Editing an antibody Fv against a Streptomyces XRE family regulator

The target is an XRE family transcriptional regulator from Streptomyces.

Target sequence: MPPQDHPAWLRAERRALGDRIRERRMWRDLTQEKLAERAGVSRDTVQRIERGTNDPRYSDLARIARALDTPLAQLVG

Starting Fv, with heavy chain (HC) and light chain (LC) each numbered sequentially: VH: QVQLVQSGAEVKKPGASVKVSCKASGYTLTFYTIHWVRQAPGQGLEWMGRIYLADGGTKYAPRLQDRVTMTRDTSTSTVYMELSSLRSEDTAVYYCARAEIIDNVLYFVWGQGTTVTVSS VL: DVVMTQSPLSLPVTLGQPASISCKSSQSLVDDDGDYALNWFQQRPGQSPRRLIYKISERDSGVPDRFSGSGSGTDFTLKISRVEAEDVGVYYCMQSLQFKWTFGQGTRLEIK

Co-folded model of the target and the binder:
Amino acid sequence: MPPQDHPAWLRAERRALGDRIRERRMWRDLTQEKLAERAGVSRDTVQRIERGTNDPRYSDLARIARALDTPLAQLVG
Amino acid sequence: QVQLVQSGAEVKKPGASVKVSCKASGYTLTFYTIHWVRQAPGQGLEWMGRIYLADGGTKYAPRLQDRVTMTRDTSTSTVYMELSSLRSEDTAVYYCARAEIIDNVLYFVWGQGTTVTVSS
Amino acid sequence: DVVMTQSPLSLPVTLGQPASISCKSSQSLVDDDGDYALNWFQQRPGQSPRRLIYKISERDSGVPDRFSGSGSGTDFTLKISRVEAEDVGVYYCMQSLQFKWTFGQGTRLEIK
Repeated sequence: MPPQDHPAWLRAERRALGDRIRERRMWRDLTQEKLAERAGVSRDTVQRIERGTNDPRYSDLARIARALDTPLAQLVG
Repeated sequence: QVQLVQSGAEVKKPGASVKVSCKASGYTLTFYTIHWVRQAPGQGLEWMGRIYLADGGTKYAPRLQDRVTMTRDTSTSTVYMELSSLRSEDTAVYYCARAEIIDNVLYFVWGQGTTVTVSS
Repeated sequence: DVVMTQSPLSLPVTLGQPASISCKSSQSLVDDDGDYALNWFQQRPGQSPRRLIYKISERDSGVPDRFSGSGSGTDFTLKISRVEAEDVGVYYCMQSLQFKWTFGQGTRLEIK
């Protein structure tokens, strides 16, 4: 099932995750491109996760959390 | 519902310091940024800085960075703004404001304001 | 720093008539998602600021539909279609693109 076809509650969870990532990125004064560079993911991956339009891989989230110097639990949870 | 309650009005002399508190209710402080904004009489809004509640990290307006300190006490859900070496120009209402992102939209909750008067 | 410039700074309006407030930014307010980080706040006498509009034109919850926002590029406008007595106060545009917020000078709306 493509991410945009998920139930409304799951789409809301992905958007909440994206909001938390964007907030931490903005606190660090990072662009999406700079966060992607630090995390070793594509800029498009960061953008889709922040928008909640991507069903993110665990490895992408772990890399992003590390790049933000933030426990992954604070992002997902 | 989140509410921000600030400490009461202060009257200070030039050269003194003031410490204004901002207590949050309804949420833990770990995921929110608290901003401080002041407004001199008859003037517009001036951003002073922000504190990130997860780790206590701060960013200050360059004009104020030598005189302002923001701290947090997570056990009481309280943020403090301290301004030192007060001048008459620092007479203002001081607001704390919580900002958070929900569905890619920035939302604001404002405290009621704390009047600080600096007079000789 | 992003400079926000409002006009007019004083706006006397006859009750029931429209009002229009202009705001210009010194640089682009487009974020990484292509949205504008442009907000409008209302501050009634003796009160804390209240947001009315975000992303140029999106009304905040509980804001009457007589308030509308528009704009493009670096030029933005807040309109009140029919001014009511409760609309008296100061209106600010504000950019939230960067960690440092900046506000316009404010426009004082009064009933003449």

Every structure and outcome here is a prediction model's view of the interface, not a laboratory measurement.

Round 1 combines HC N104Y and LC D33Q. HC N104, in CDR-H3, hydrogen-bonds to target R22 and, through its backbone, to target D19. LC D33, in CDR-L1, forms salt bridges with target R22 and R51. Binding after these edits is predicted to be weaker, so the starting design remains the current lead. The variant has no reliable pose. Glutamine gives up the charge that suits those arginines, and tyrosine may be too bulky, so either edit could be responsible.

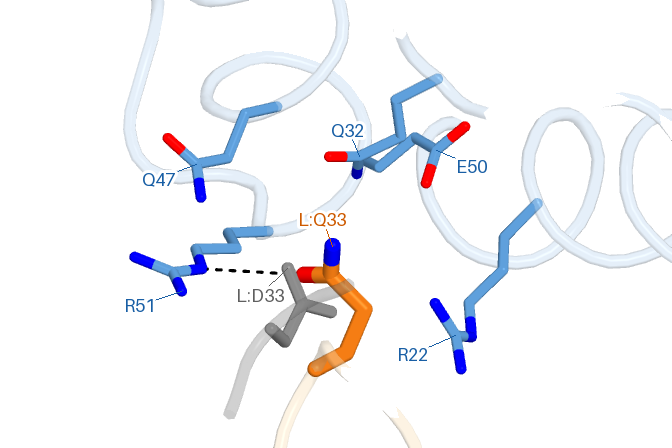
LC D33Q, with the old side chain gray, the new one orange, and target R22, Q32, Q47, E50 and R51 blue. These views use one predicted model apiece and draw its polar contacts as dashes; a bond that most other predictions lack is treated as absent in the text.

Round 2 makes LC S96Y in CDR-L3, where the serine only grazes target M26. In this model, the edit appears to leave the antibody worse at binding the target, and it is dropped. The model cannot place the variant with confidence, but a large ring may simply not fit where serine does.

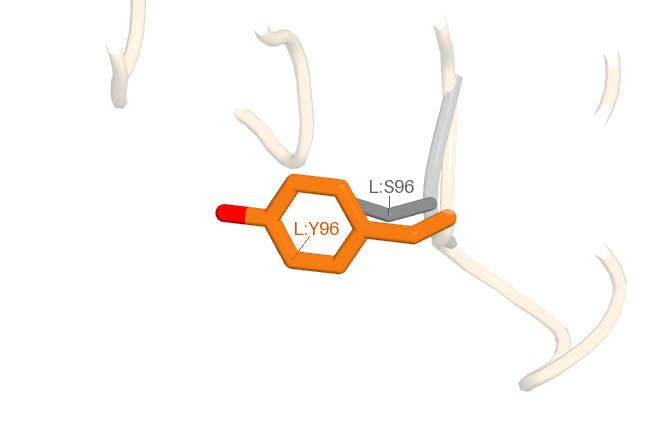
LC S96Y, with the variant laid onto the earlier design's pose.

Round 3 tries HC F31L in CDR-H1, where the phenylalanine brushes target E23, R24 and Q74. With the edit applied, binding is expected to be roughly maintained, and the current lead stays. Leucine's contacts are uncertain, though the result suggests that the ring is not essential here.

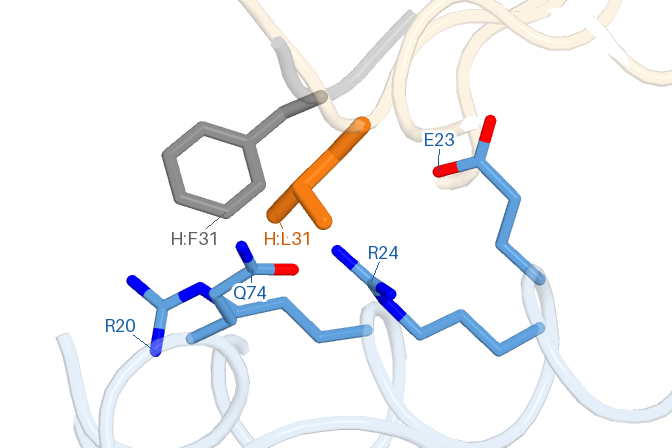
HC F31L beside target R20, E23, R24 and Q74.

Round 4 pairs HC K59F in CDR-H2 with HC I101K in CDR-H3. The original lysine forms a salt bridge with target D29, and the isoleucine rests against target D19 and R22. The variant's predicted affinity is lower than the current lead's, so neither edit is kept. No dependable pose emerges. Removing the salt bridge could explain the loss, as could placing a positive charge beside target R22.

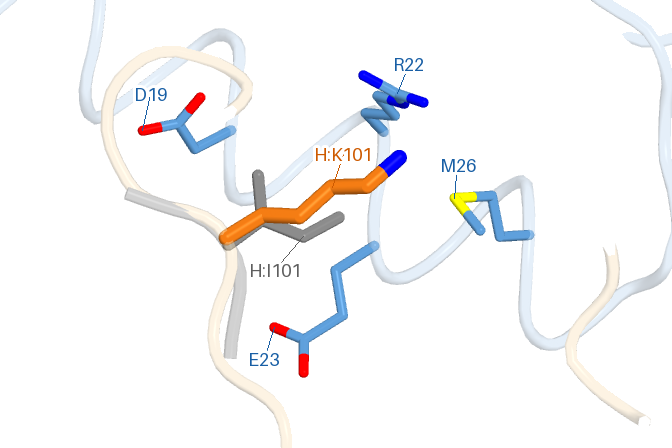
HC I101K laid onto the earlier design's pose, with target D19, R22, E23 and M26.

Round 5 edits neighbors in CDR-H3, HC A99V and HC E100V. The alanine lightly touches target E23, while the glutamate has no consistent target contact. With these edits, predicted binding improves, and the variant becomes the current lead. Neither valine adds a contact, and HC D103 stops packing against target R15, so the contacts do not explain the gain. The valines may steady the loop, or removing a negative charge may help near target D19 and E23.

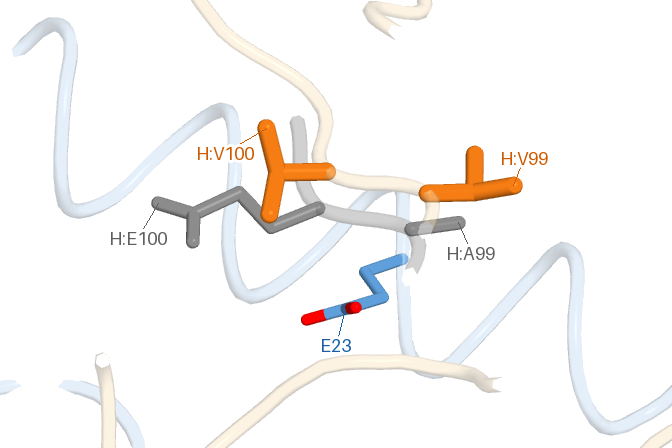
HC A99V and HC E100V with target E23.

Round 6 tests HC I101E, replacing an isoleucine that now lies against target D19, R22 and E23. Introduce this edit and what you get is a large decline in predicted binding, so isoleucine stays. There is no trustworthy pose to inspect, but glutamate probably sacrifices nonpolar packing while bringing a negative charge close to the target's acidic side chains.

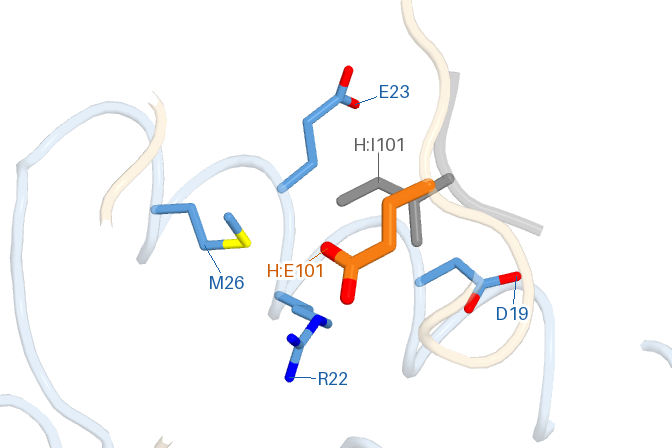
HC I101E overlaid on the earlier design's pose, with target D19, R22, E23 and M26.

Round 7 combines HC T58A and HC N104G. The threonine, in CDR-H2, skims target W27. The asparagine packs against and hydrogen-bonds to target R22, and its backbone bonds to target D19. Binding after these edits is predicted to be much stronger, and both enter the current lead.

Alanine still skims target W27, and glycine keeps only the backbone bond. Elsewhere, HC T33 gains a hydrogen bond to target E23 and packing against target W27, and HC D55 gains a salt bridge with target R24. HC Y52 loses its packing against target E23 and its hydrogen bond to target R24, and LC D33 loses its bond to target Q47. Glycine's flexibility may let the loops settle differently, but neither edit is tested alone.

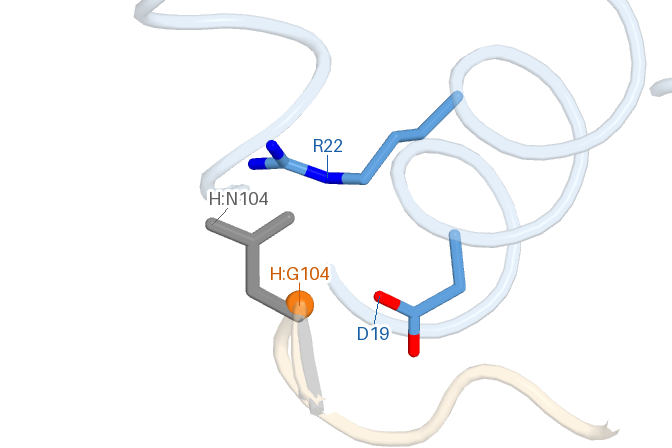
HC N104G beside target D19 and R22.

Round 8 makes HC Y32H in CDR-H1, where the tyrosine just reaches target E23. In this model, the edit appears to leave the antibody no better or worse at binding, and it is not carried forward. Histidine touches target E23 just as lightly, and new packing between LC D32 and target T31 brings no evident benefit.

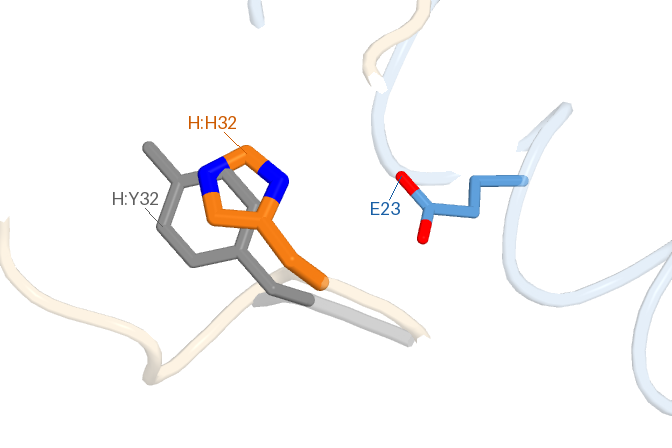
HC Y32H near target E23.

Round 9 tries HC Y52F in CDR-H2, removing the hydroxyl from a ring that sits against target R24 and W27. With the edit applied, modelled binding is sharply reduced, so tyrosine stays. Phenylalanine keeps the same packing, but the HC T33 hydrogen bond to target E23, the HC D55 salt bridge with target R24 and the HC K59 packing against target W27 all disappear. The hydroxyl may help position the surrounding interface, although it has no evident bond to the target in the current lead.

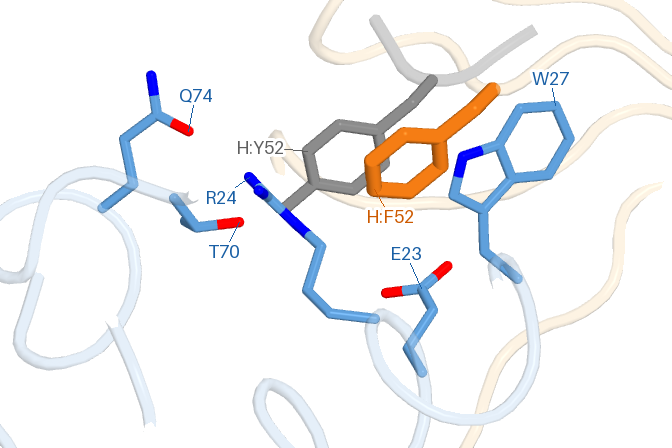
HC Y52F among target E23, R24, W27, T70 and Q74.

Round 10 joins HC Y32H to LC I56L in CDR-L2. The tyrosine grazes target E23, and the isoleucine makes no lasting target contact. The variant's computed affinity is similar to that of the current lead, which is retained. This time histidine hydrogen-bonds to target E23, while leucine stays out of steady contact. A new hydrogen bond need not pay off, perhaps because both partners must give up bonds to water.

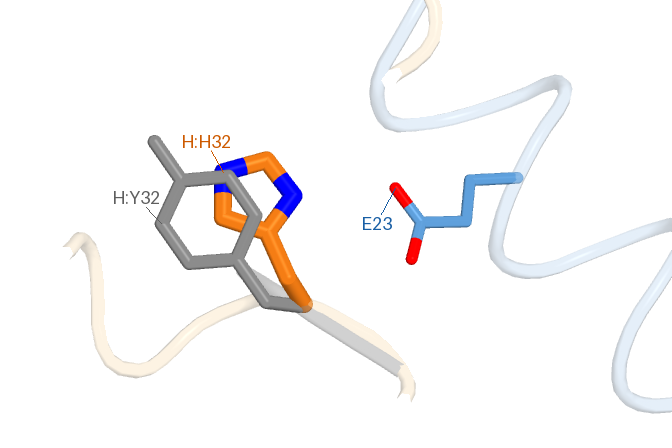
HC Y32H shown with target E23.

Round 11 pairs HC Y52M with HC I101R. The tyrosine leans on target R24 and W27, and the isoleucine on target D19, R22 and E23. With these edits, predicted binding weakens greatly, and both are discarded. The pose is uncertain and the effects cannot be separated. Methionine lacks the ring and hydroxyl, while arginine may be repelled by target R22.

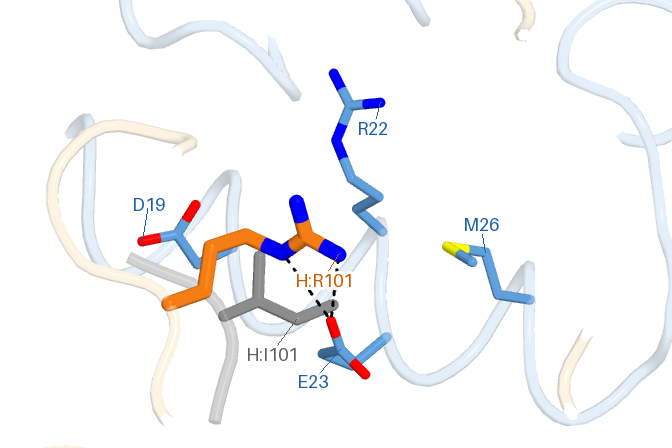
HC I101R beside target D19, R22, E23 and M26.

Round 12 makes HC A54G in CDR-H2, where the alanine has only glancing contact with target Q74. Introduce this edit and you get an improvement in predicted binding, so it joins the current lead. Glycine's contact is equally faint, while HC F31 loses its packing against target R20 and HC D55 its salt bridge with target R24. The contacts do not account for the gain, though glycine may allow a more relaxed turn in the loop.

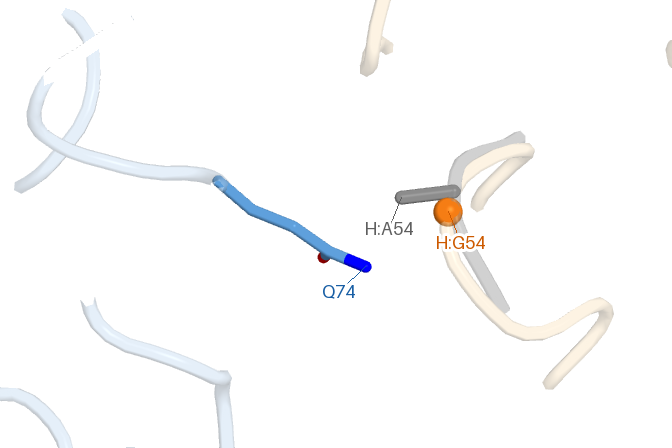
HC A54G near target Q74.

Round 13 tests LC F99N in CDR-L3, where the phenylalanine nestles against target E23, M26 and W27. Binding after the edit is predicted to be far weaker, and phenylalanine is kept. Asparagine only brushes target M26, W27 and D29. Hydrogen bonds from HC T33 to target E23 and from HC Y52 to target Q74 are lost, although HC D55 gains a salt bridge with target R28. A small polar side chain probably cannot cover this hydrophobic patch.

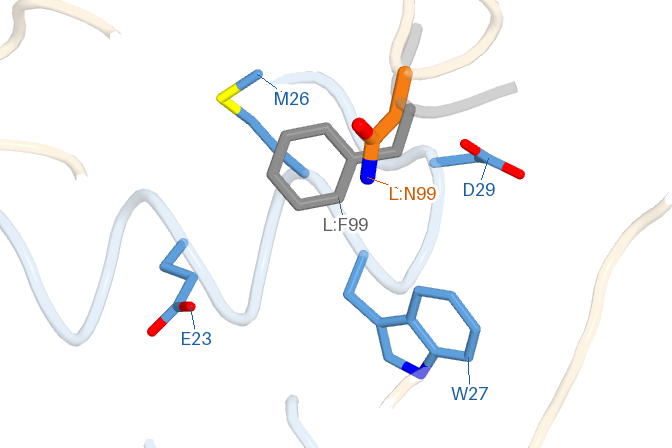
LC F99N with target E23, M26, W27 and D29.

Round 14 tries LC S96A, at the serine that lightly touches target M26. In this model, the edit appears to leave binding about where it was, and the current lead is unchanged. Alanine makes the same slight contact. Taken with LC S96Y, this suggests that small size matters more here than the hydroxyl.

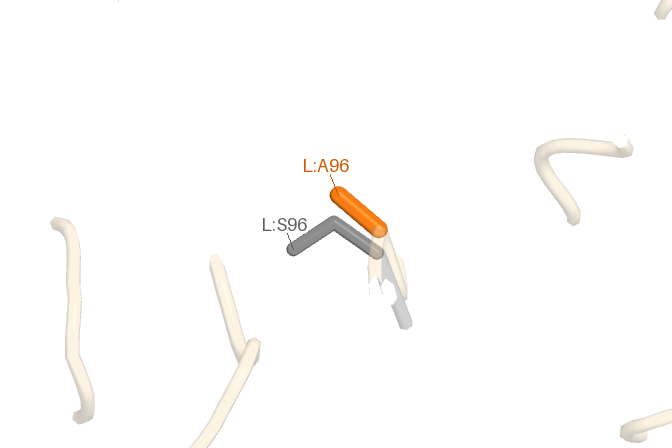
A close view of LC S96A.

Round 15 combines HC Y52I with LC D32L in CDR-L1. The tyrosine packs against target R24 and W27 and hydrogen-bonds to target Q74. The aspartate forms a salt bridge with target R25, rests on target T31 and Q32, and bonds to the latter's backbone, while its own backbone bonds to target R43 and Q47. With both edits applied, binding is expected to be greatly reduced, and neither is kept. The model finds no convincing pose. Leucine cannot supply aspartate's charge, nor isoleucine tyrosine's ring and hydroxyl, so either could explain the drop.

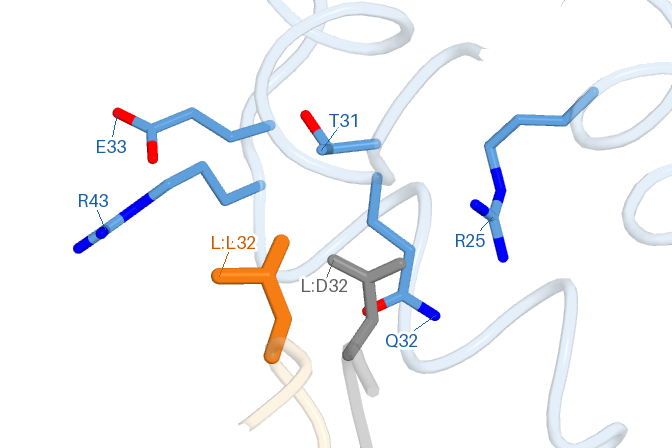
LC D32L among target R25, T31, Q32, E33 and R43.

The best design overall comes from round 12. It carries HC A54G, T58A, A99V, E100V and N104G, has a confidently modelled interface, and is predicted to bind far better than the starting Fv.

Final sequence: VH: QVQLVQSGAEVKKPGASVKVSCKASGYTLTFYTIHWVRQAPGQGLEWMGRIYLGDGGAKYAPRLQDRVTMTRDTSTSTVYMELSSLRSEDTAVYYCARVVIIDGVLYFVWGQGTTVTVSS VL: DVVMTQSPLSLPVTLGQPASISCKSSQSLVDDDGDYALNWFQQRPGQSPRRLIYKISERDSGVPDRFSGSGSGTDFTLKISRVEAEDVGVYYCMQSLQFKWTFGQGTRLEIK

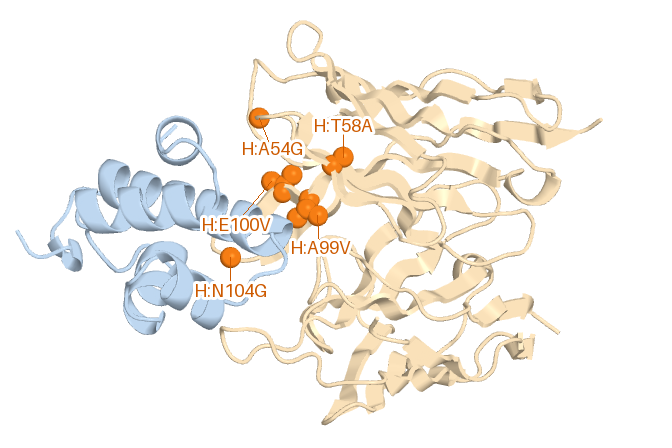
The whole final complex, with the target pale blue, the antibody pale orange, and side chains that differ from the start as orange spheres.

Against this target, the predictions favor aromatic and nonpolar packing on the helix that carries target D19 through W27. Single edits support tyrosine at HC 52, hydroxyl included, phenylalanine over asparagine at LC 99, and isoleucine over glutamate at HC 101. The HC T33 hydrogen bond to target E23 also accompanies the favored designs.

Complementary charges surround this core. LC D32 and D33 face target R25, R22 and R51, HC D103 pairs with target R15, and HC R50 and K59 meet target D29 while packing against target W27. These look worth preserving, although none is edited alone.

The predicted gains come from small or nonpolar residues in the heavy-chain loops: glycine at HC 54, alanine at HC 58 together with glycine at HC 104, and paired valines at HC 99 and 100. HC 31, HC 32 and LC 56 tolerate the replacements tried. The predictions favor avoiding charge at HC 101, bulk at LC 96, a small polar residue at LC 99, and even a conservative change to HC Y52.